Recognition of a Mesorhizobium DUF4304 protein by a minibinder

The target is a DUF4304 domain-containing protein from Mesorhizobium, and its partner is a helical minibinder of 67 residues. Every structure and every effect on binding described here is computed, and none is measured.

Target sequence: MSGGEEAIVQALVETASHYGFRGVRAKNFYREWPETICVLNLQKSSWGPQFYINAAVWFARLGPERRPKEYNCHIRWRVNSQMEDEQSKAFEQALNLEHPLPDDQRLSLIKDGVDAYGFRLLSRCDSEEAALRVADECEPQVMVALAARSQEKAN

Starting design: MTEEEKKEKLKKKMKKLIKELIKLNPKKEKQYKKLAKFTLDGDESSVEKLEKNVEFLTEMVKKVKKK

Here is the predicted structure of the unmutated complex.
Amino acid sequence: MSGGEEAIVQALVETASHYGFRGVRAKNFYREWPETICVLNLQKSSWGPQFYINAAVWFARLGPERRPKEYNCHIRWRVNSQMEDEQSKAFEQALNLEHPLPDDQRLSLIKDGVDAYGFRLLSRCDSEEAALRVADECEPQVMVALAARSQEKAN
Amino acid sequence: MTEEEKKEKLKKKMKKLIKELIKLNPKKEKQYKKLAKFTLDGDESSVEKLEKNVEFLTEMVKKVKKK
């Protein structure tokens, strides 16, 4: 693992710990409430040393998964889609290991971004109702499953 | 059909759905382009992920048409 990748992982591990999320192989971070499972996901590009950070919420009534894959969750957003353009660009560059950046600056940029637009928003998603309110605030840069807005249980 | 052919077909469908969103609400073009990056960027090795993204975008188009 390179120093740049270590900085990314360190930013996620430290911030996840602050918000009570438990990490799985430093790629997925979970926190569970009675109605919801909140997920922060570190996604690696297949084509190079570029990463993406995604947030997601799983509704427990819709299925039994305890460690759902981010893309199967019922509410999904890209963390930096919620940022102003300059911060979003800097965040994307910090996630690209080909971009020259001191490790401490990379760590700080990622930590600030995932704090405000990842874990903090996810920590509000402690019920279905609260999660849907967060999703409404993130529109239109959020994906919400039809089933998440229905009162019917999954079969 | 090969897995790569399935992925390309799904990506073409996602691009069409994003264009439809922009056509339906041009004032949100910037936001929909950010959504396109979310759905089209990243790890392209999973047909399942692309299928879920198409499903989400399809529902979003339906929702915008009803407004």
């Amino acid at each position: 693992m390179s120093g740049g990748e270590e900085a990314i992982v360190q930013a996620l591990v430290e911030t996840a710990s602050h918000y009570g999320f438990r990490g799985v192989r430093a790629k997925n971070f979970y926190r569970e409430w009675p109605e919801t499972i909140c997920v922060l996901n570190l996604q690696k590009s297949s084509w190079g040393p570029q990463f993406y950070i995604n947030a997601a919420v799983w509704f427990a009534r819709l299925g039994p998964e305890r460690r759902p894959k981010e893309y199967n969750c019922h509410i999904r957003w890209r963390v930096n889609s919620q940022m102003e353009d300059e911060q979003s660009k800097a965040f994307e560059q910090a996630l690209n290991l080909e971009h020259p950046l001191p490790d401490d600056q990379r760590l700080s940029l990622i930590k600030d971004g995932v704090d405000a637009y990842g874990f903090r928003l996810l920590s509000r998603c402690d019920s279905e109702e609260a999660a849907l309110r967060v999703a409404d605030e993130c529109e239109p840069q959020v994906m919400v499953a039809l089933a998440a807005r229905s009162q019917e249980k999954a079969n | 059909m090969t897995e790569e052919e399935k992925k390309e077909k799904l990506k073409k469908k996602m691009k069409k759905l994003i264009k439809e969103l922009i056509k339906l609400n041009p004032k949100k073009e910037k936001q929909y382009k950010k959504l396109a990056k979310f759905t089209l960027d990243g790890d392209e090795s999973s047909v399942e992920k692309l299928e879920k993204n198409v499903e989400f975008l399809t529902e979003m188009v339906k929702k915008v048409k009803k407004k």

The starting design meets the target with its second and third helices and the loop between them. On helix 2, Lys30 and Lys34 form salt bridges with target Asp85, and Lys37 pairs with target Glu92. Binder Gln31, Tyr32, Leu35 and Thr39 lie along the target loop that carries Pro140 and Met143, while binder Phe38 reaches the strand bearing Arg76 and Arg78. On helix 3, Glu48 and Lys49 rest against target Tyr71, Asn53 and Phe56 meet target Arg76, and Lys63 pairs with target Glu139, close to the like charge of target Arg149.

This design is the current lead at the outset. Each candidate is one script-chosen edit to the current lead, and the edit is carried forward only if the candidate ranks better.

Candidate 1. Leucine goes in place of Lys49, a helix 3 residue that hydrogen-bonds to target Gln43 and leans on target Tyr71. Computed binding is essentially unchanged. The leucine keeps the tyrosine contact and gives up the hydrogen bond, which suggests that an aliphatic chain supplies most of what this position needs.

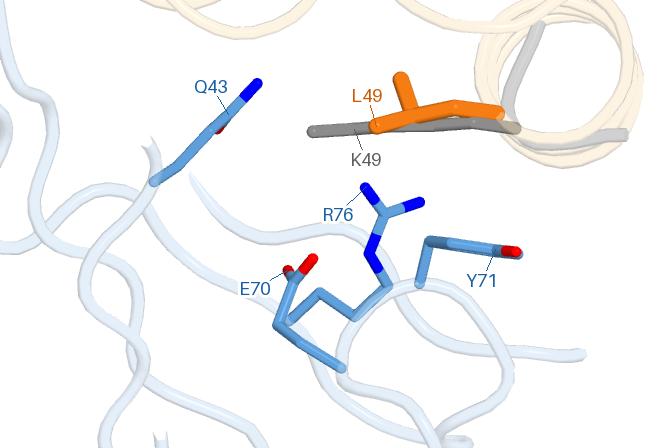
Leucine (orange) in place of binder Lys49 (gray), with target Gln43, Glu70, Tyr71 and Arg76 in blue. These views use one predicted model apiece and draw its polar contacts as dashes; the text counts only contacts that most of the models share.

Candidate 2. The edit is glutamate in place of Phe38, whose ring extends from helix 2 to target Arg76, Trp77, Arg78 and Met143. This candidate comes out behind in the prediction. The glutamate touches target Arg78 and Ser81 but forms no salt bridge. Even beside arginines, a negative charge seems a poor exchange for a broad ring that can lie against their side chains.

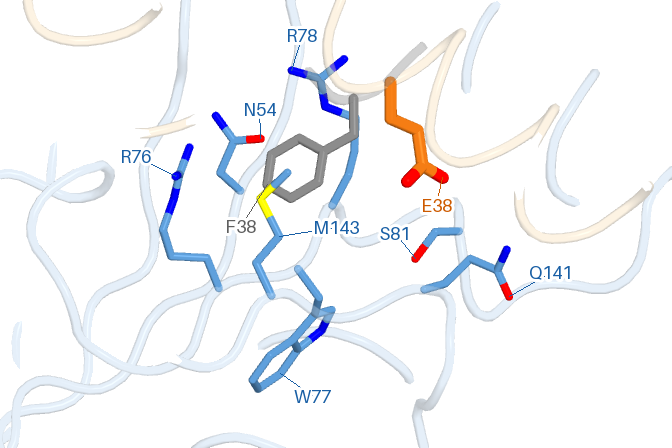
Glutamate in place of binder Phe38, with target Arg76, Trp77, Arg78, Ser81 and Met143.

Candidate 3. In the binder's connecting loop, leucine stands in place of Asp43, which hydrogen-bonds to target Ser46. The candidate ranks level with the current lead. The leucine settles against target Gln43, and binder Asp41 gains a salt bridge to target Arg78. These gains may simply offset the lost hydrogen bond.

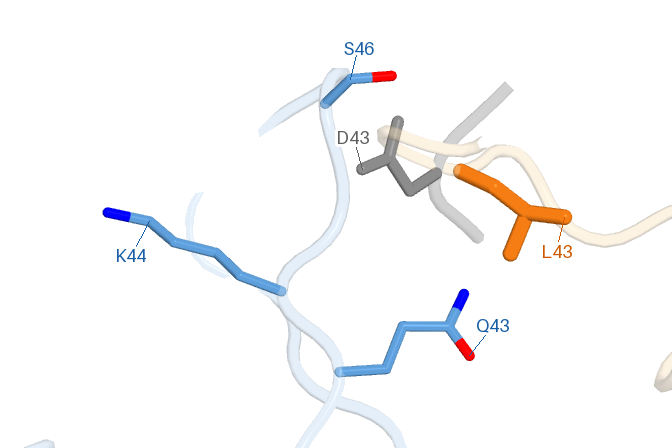
Leucine in place of binder Asp43, with target Gln43, Lys44 and Ser46.

Candidate 4. Helix 3 receives phenylalanine in place of Lys52, which only grazes target Tyr71, Asn72 and Arg76. Computed binding goes down sharply. The binder can no longer be placed reliably, so there are no new contacts to interpret. One possibility is that a rigid ring cannot fit where a flexible lysine bends aside.

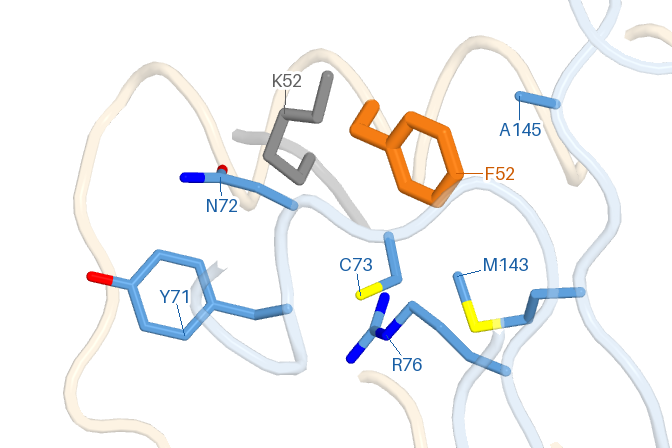
Phenylalanine in place of binder Lys52, with target Tyr71, Asn72, Cys73 and Arg76.

Candidate 5. This candidate has tryptophan in place of Asp41, a loop residue in faint contact with target Tyr52. It ranks worse. Despite its size, the tryptophan makes no closer contact with the tyrosine. The edit probably leaves a large nonpolar group with little to cover, while removing a charge suited to nearby target Arg78.

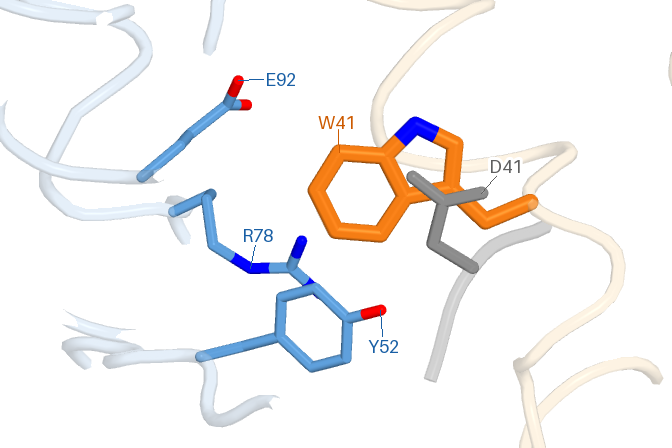
Tryptophan in place of binder Asp41, with target Tyr52, Arg78 and Glu92.

Candidate 6. Valine goes in place of Lys52, the helix 3 residue at the fringe of target Tyr71, Asn72 and Arg76. The prediction hardly separates this candidate from the current lead. Valine skims the same residues, and binder Lys49 loses its hydrogen bond to target Gln43. The positive charge at position 52 thus looks dispensable, making size or shape the likelier difficulty with phenylalanine.

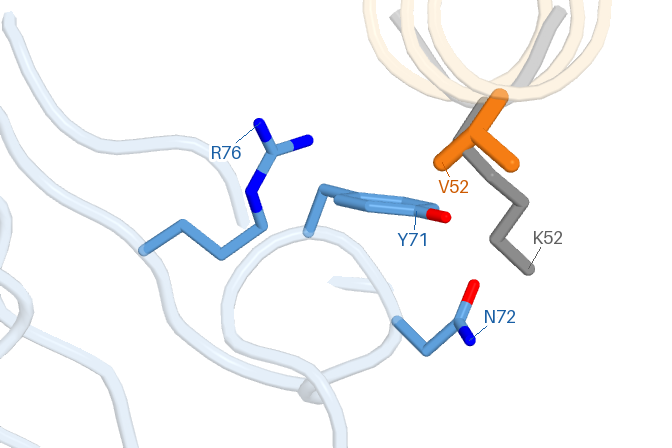
Valine in place of binder Lys52, with target Tyr71, Asn72 and Arg76.

Candidate 7. The edit puts phenylalanine in place of Lys49, the binder's hydrogen-bond partner for target Gln43 and a neighbour of target Tyr71. Computed binding goes down. The ring contacts the tyrosine without replacing the hydrogen bond, and binder Tyr32 parts from target Pro140. Since leucine loses the same bond at no evident cost, the bulkier ring may be shifting the way the binder sits.

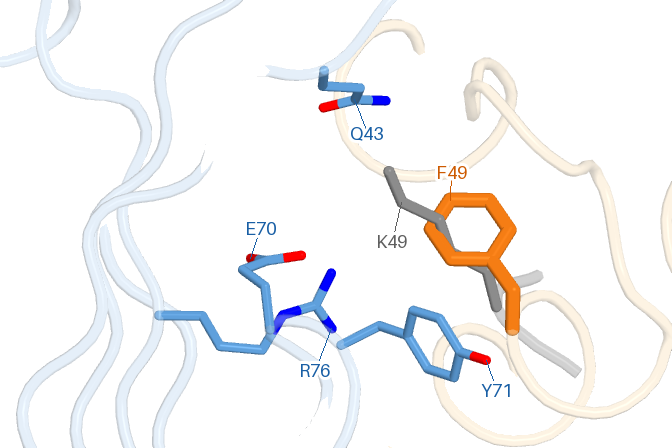
Phenylalanine in place of binder Lys49, with target Gln43, Glu70, Tyr71 and Arg76.

Candidate 8. Farther along helix 3, tryptophan stands in place of Met60, which lightly brushes target Pro140, Val142 and Met143. In the prediction it comes out behind. The tryptophan makes firmer contact with the proline and valine, so the contacts do not readily explain the decline.

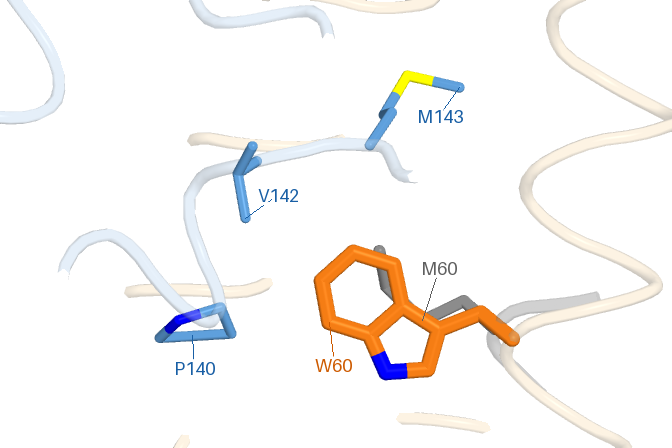
Tryptophan in place of binder Met60, with target Pro140, Val142 and Met143.

Candidate 9. Histidine goes in place of Phe56, a helix 3 residue lying against target Arg76, Met143, Val144 and Ala145. The candidate ranks better and becomes the current lead. Histidine retains these contacts except the one with Val144, and adds a hydrogen bond to Arg76. Elsewhere, binder Lys28 meets target Pro140, binder Phe38 reaches target Asn54, and binder Asp41 forms a salt bridge with target Arg78. A smaller ring with a nitrogen acceptor plausibly suits this border between an arginine and a nonpolar loop.

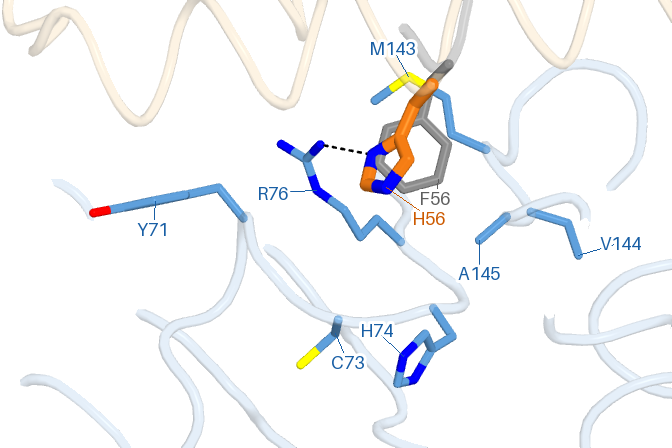
Histidine in place of binder Phe56, with target Arg76, Met143, Val144 and Ala145.

Candidate 10. The connecting loop receives glycine in place of Asp43, which in the current lead only skims target Ser46 and Trp47. Computed binding goes up, and the edit is carried forward with His56. Glycine is just as loosely associated with those residues, so no new contact accounts for the gain. It may allow a more comfortable backbone turn, a freedom that leucine at this position does not offer.

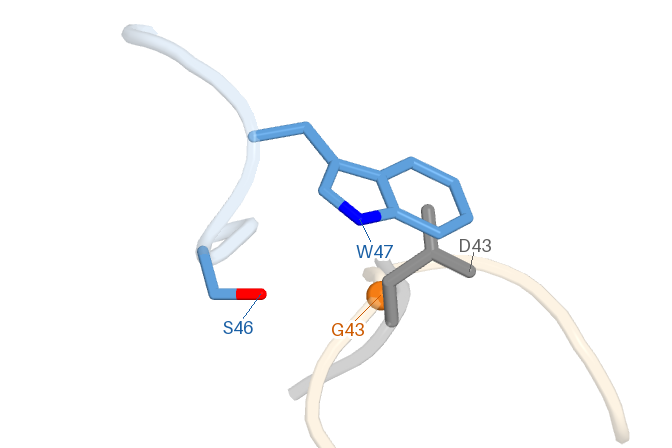
Glycine in place of binder Asp43, with target Ser46 and Trp47.

Candidate 11. The edit is histidine in place of Glu44, a loop residue that rests on target Ser46 and hydrogen-bonds to it through the binder's backbone. Computed binding holds steady, and the current lead stays. Histidine preserves both interactions, while binder Lys49 regains its hydrogen bond to target Gln43. In this arrangement the backbone appears to do much of the work, with neither side chain finding a specific partner.

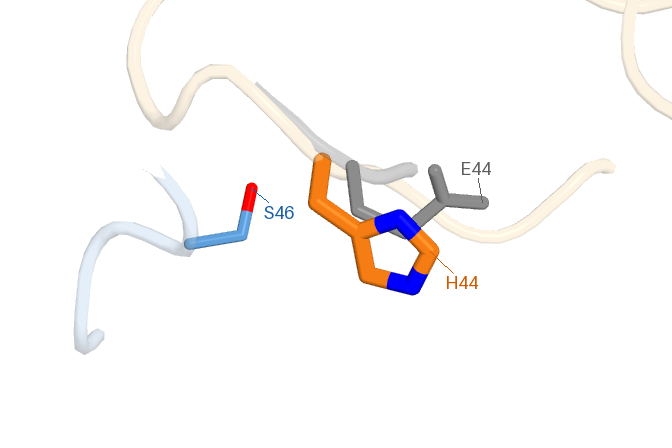
Histidine in place of binder Glu44, with target Ser46.

Candidate 12. Tyrosine goes in place of Glu44, which still lies against target Ser46 with its backbone hydrogen bond. This candidate comes out ahead in the prediction and becomes the current lead. The tyrosine leaves the serine, lies against target Gln43 and hydrogen-bonds to target Glu70 and Arg76. Binder Asp41 gains contact with target Trp47, and the backbone of binder Gly43 bonds to target Gln43. In exchange, binder Leu35 draws away from target Met143, and binder Phe38 from target Asn54 and Arg76. A long ring tipped with a hydroxyl that both donates and accepts hydrogen bonds seems to anchor the loop well enough to outweigh those losses.

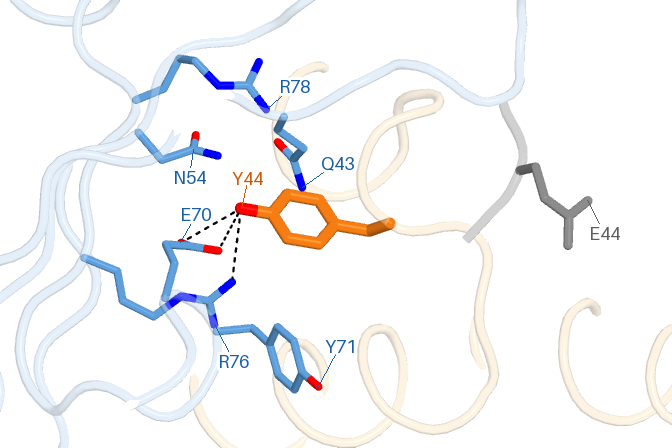
Tyrosine in place of binder Glu44, with the old binder laid onto the new pose beside target Gln43, Asn54, Glu70 and Arg76.

Candidate 13. On helix 2, serine stands in place of Phe38, which now rests on target Arg78 and Ser81. The candidate ranks far worse, and the calculation finds no dependable placement for it. Taken with the glutamate result, this suggests that the ring's nonpolar bulk supports the interface even after its partners have shifted.

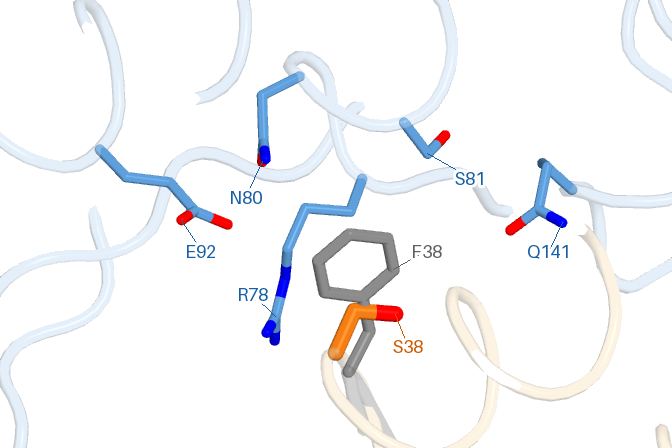
Serine in place of binder Phe38, with target Arg78, Asn80 and Ser81.

Candidate 14. This candidate has leucine in place of Asp41, the loop residue that now contacts target Trp47 and Tyr52 and forms a salt bridge with target Arg78. Computed binding goes down. Those interactions give way to a hydrogen bond from the leucine's backbone to Tyr52. Next door, binder Gly42 trades its bonds to target Ser46 for bonds to target Gln43 and Arg78. With tryptophan also unfavorable here, the small charged aspartate probably helps to position the loop.

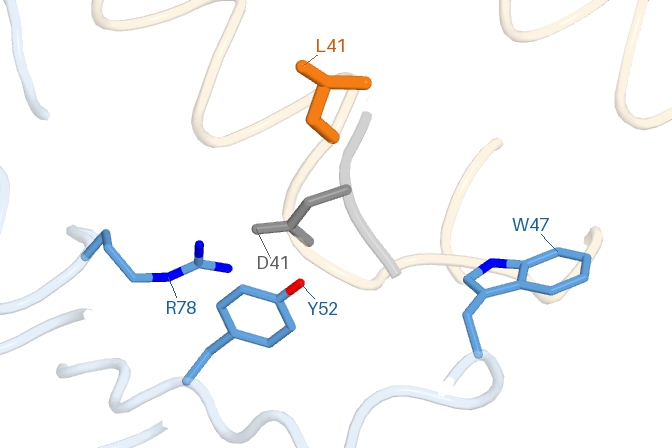
Leucine in place of binder Asp41, with target Trp47, Tyr52 and Arg78.

Candidate 15. Helix 3 receives serine in place of Lys52, which in the current lead lies against target Tyr71. The prediction puts this candidate behind. Serine keeps that contact and hydrogen-bonds to the tyrosine's backbone. Binder Leu35 and Phe38 return to target Met143 and Arg76, respectively, and the backbone of binder Gly42 bonds to target Gln43. Binder Asp41, however, loses its hold on target Trp47, Tyr52 and Arg78. The short polar side chain may draw the binder into a position that costs more in the loop than it gains elsewhere.

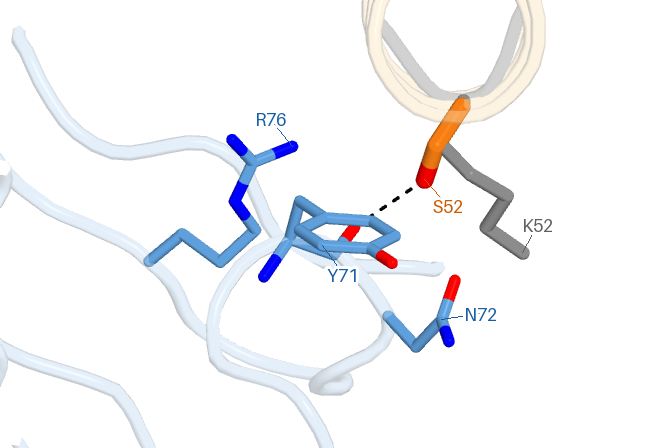
Serine in place of binder Lys52, with target Tyr71, Asn72 and Arg76.

Candidate 16. The edit puts arginine in place of Lys30, a helix 2 residue salt-bridged to target Asp85. The ranking is about the same. Arginine forms the same bridge, so either long, positive side chain appears to serve.

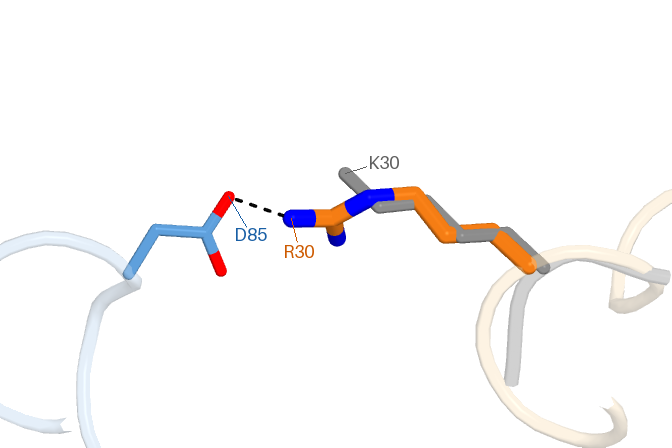
Arginine in place of binder Lys30, with target Asp85.

Candidate 17. In the loop before helix 2, isoleucine goes in place of Lys28, which leans on target Pro140. Computed binding goes down steeply, and no trustworthy bound arrangement emerges. The proline contact alone hardly explains so large an effect, since the starting design lacks it. A branched, nonpolar residue may instead disturb the binder's own turn.

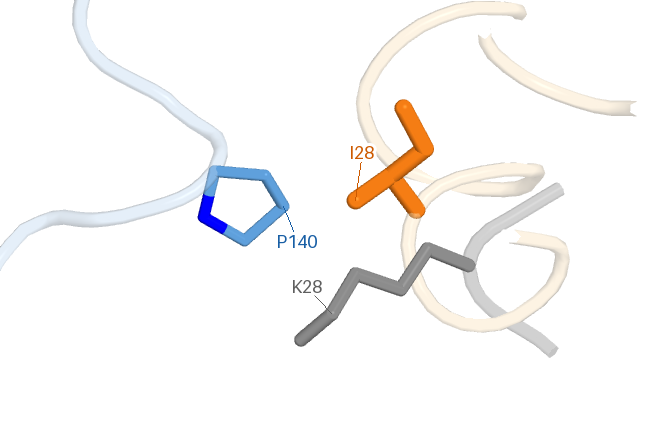
Isoleucine in place of binder Lys28, with the variant laid onto the earlier design's pose beside target Pro140.

Candidate 18. The edit is glutamate in place of Leu35, a helix 2 residue now in only slight contact with target Pro140, Gln141 and Met143. The candidate comes out far behind in the prediction, with its position on the target left uncertain. A carboxylate is probably costly beside this largely nonpolar patch, and the leucine may also help to hold the binder's helices together.

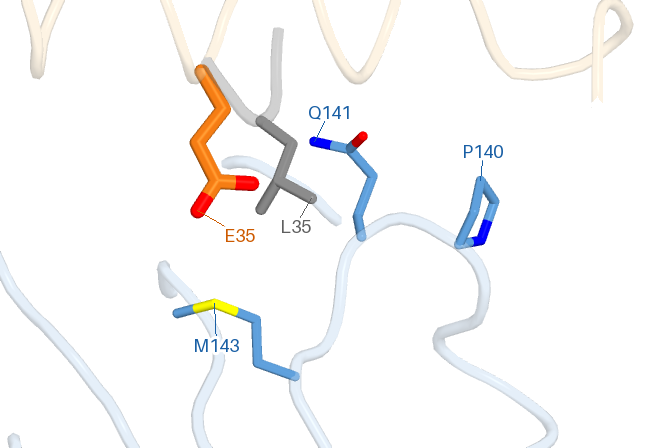
Glutamate in place of binder Leu35, with the variant laid onto the earlier design's pose beside target Pro140, Gln141 and Met143.

Candidate 19. Isoleucine stands in place of Lys37, which reaches from helix 2 to form a salt bridge with target Glu92. Computed binding scarcely moves, and the lysine is retained. The isoleucine has no persistent contact with the target. The bridge therefore seems to contribute little, as is common for ion pairs exposed to water.

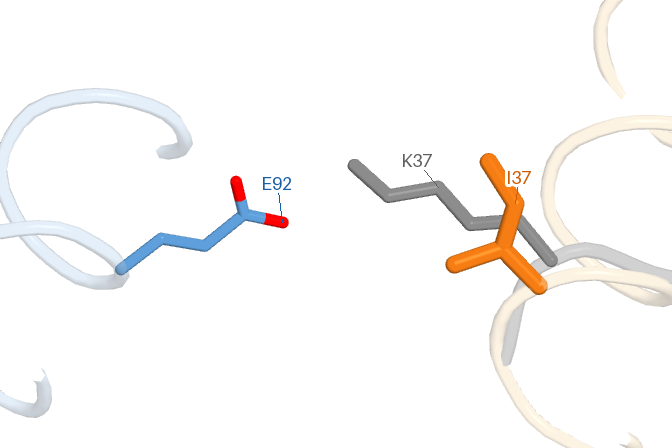
Isoleucine in place of binder Lys37, with target Glu92.

The best design overall is candidate 12, which combines histidine in place of Phe56, glycine in place of Asp43 and tyrosine in place of Glu44. It ranks far better than the starting design, and its interface is predicted with confidence.

Final design: MTEEEKKEKLKKKMKKLIKELIKLNPKKEKQYKKLAKFTLDGGYSSVEKLEKNVEHLTEMVKKVKKK

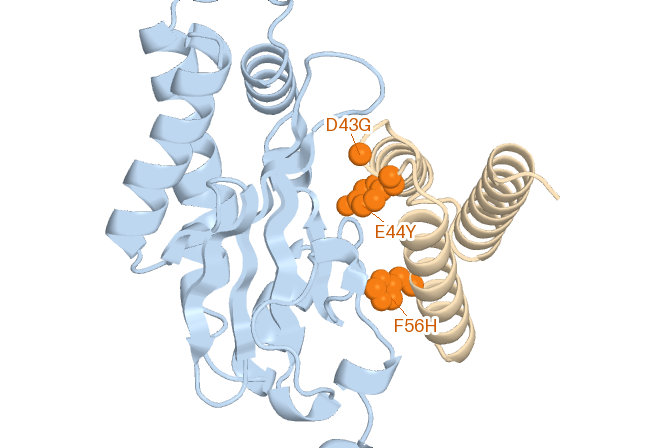
The whole final complex, with the target in pale blue, the binder in pale orange and the side chains that differ from the start as orange spheres.

Against this target, the predictions favor rings that can also hydrogen-bond around target Arg76: histidine at binder position 56, and tyrosine at position 44, where it reaches target Glu70 as well. In the rest of the connecting loop, they favor Asp41 paired with target Arg78, followed by glycines whose backbones bond to target Ser46 and Gln43. On helix 2, they favor the aromatic bulk of Phe38 against target Arg78 and Ser81, and nonpolar Leu35 near target Pro140 and Met143. Binder Lys28 is also best kept.

There is more latitude at other binder positions. Arginine at 30, isoleucine at 37, leucine at 49 and valine at 52 each leave computed binding about level in the design where they are tried. The predictions argue against phenylalanine at 49 or 52, tryptophan at 60, serine at 52 and isoleucine at 28. They likewise disfavor trading the charge of Asp41 for a hydrophobic side chain, placing a negative charge at 35, or giving up the ring at 38 for a small or acidic residue.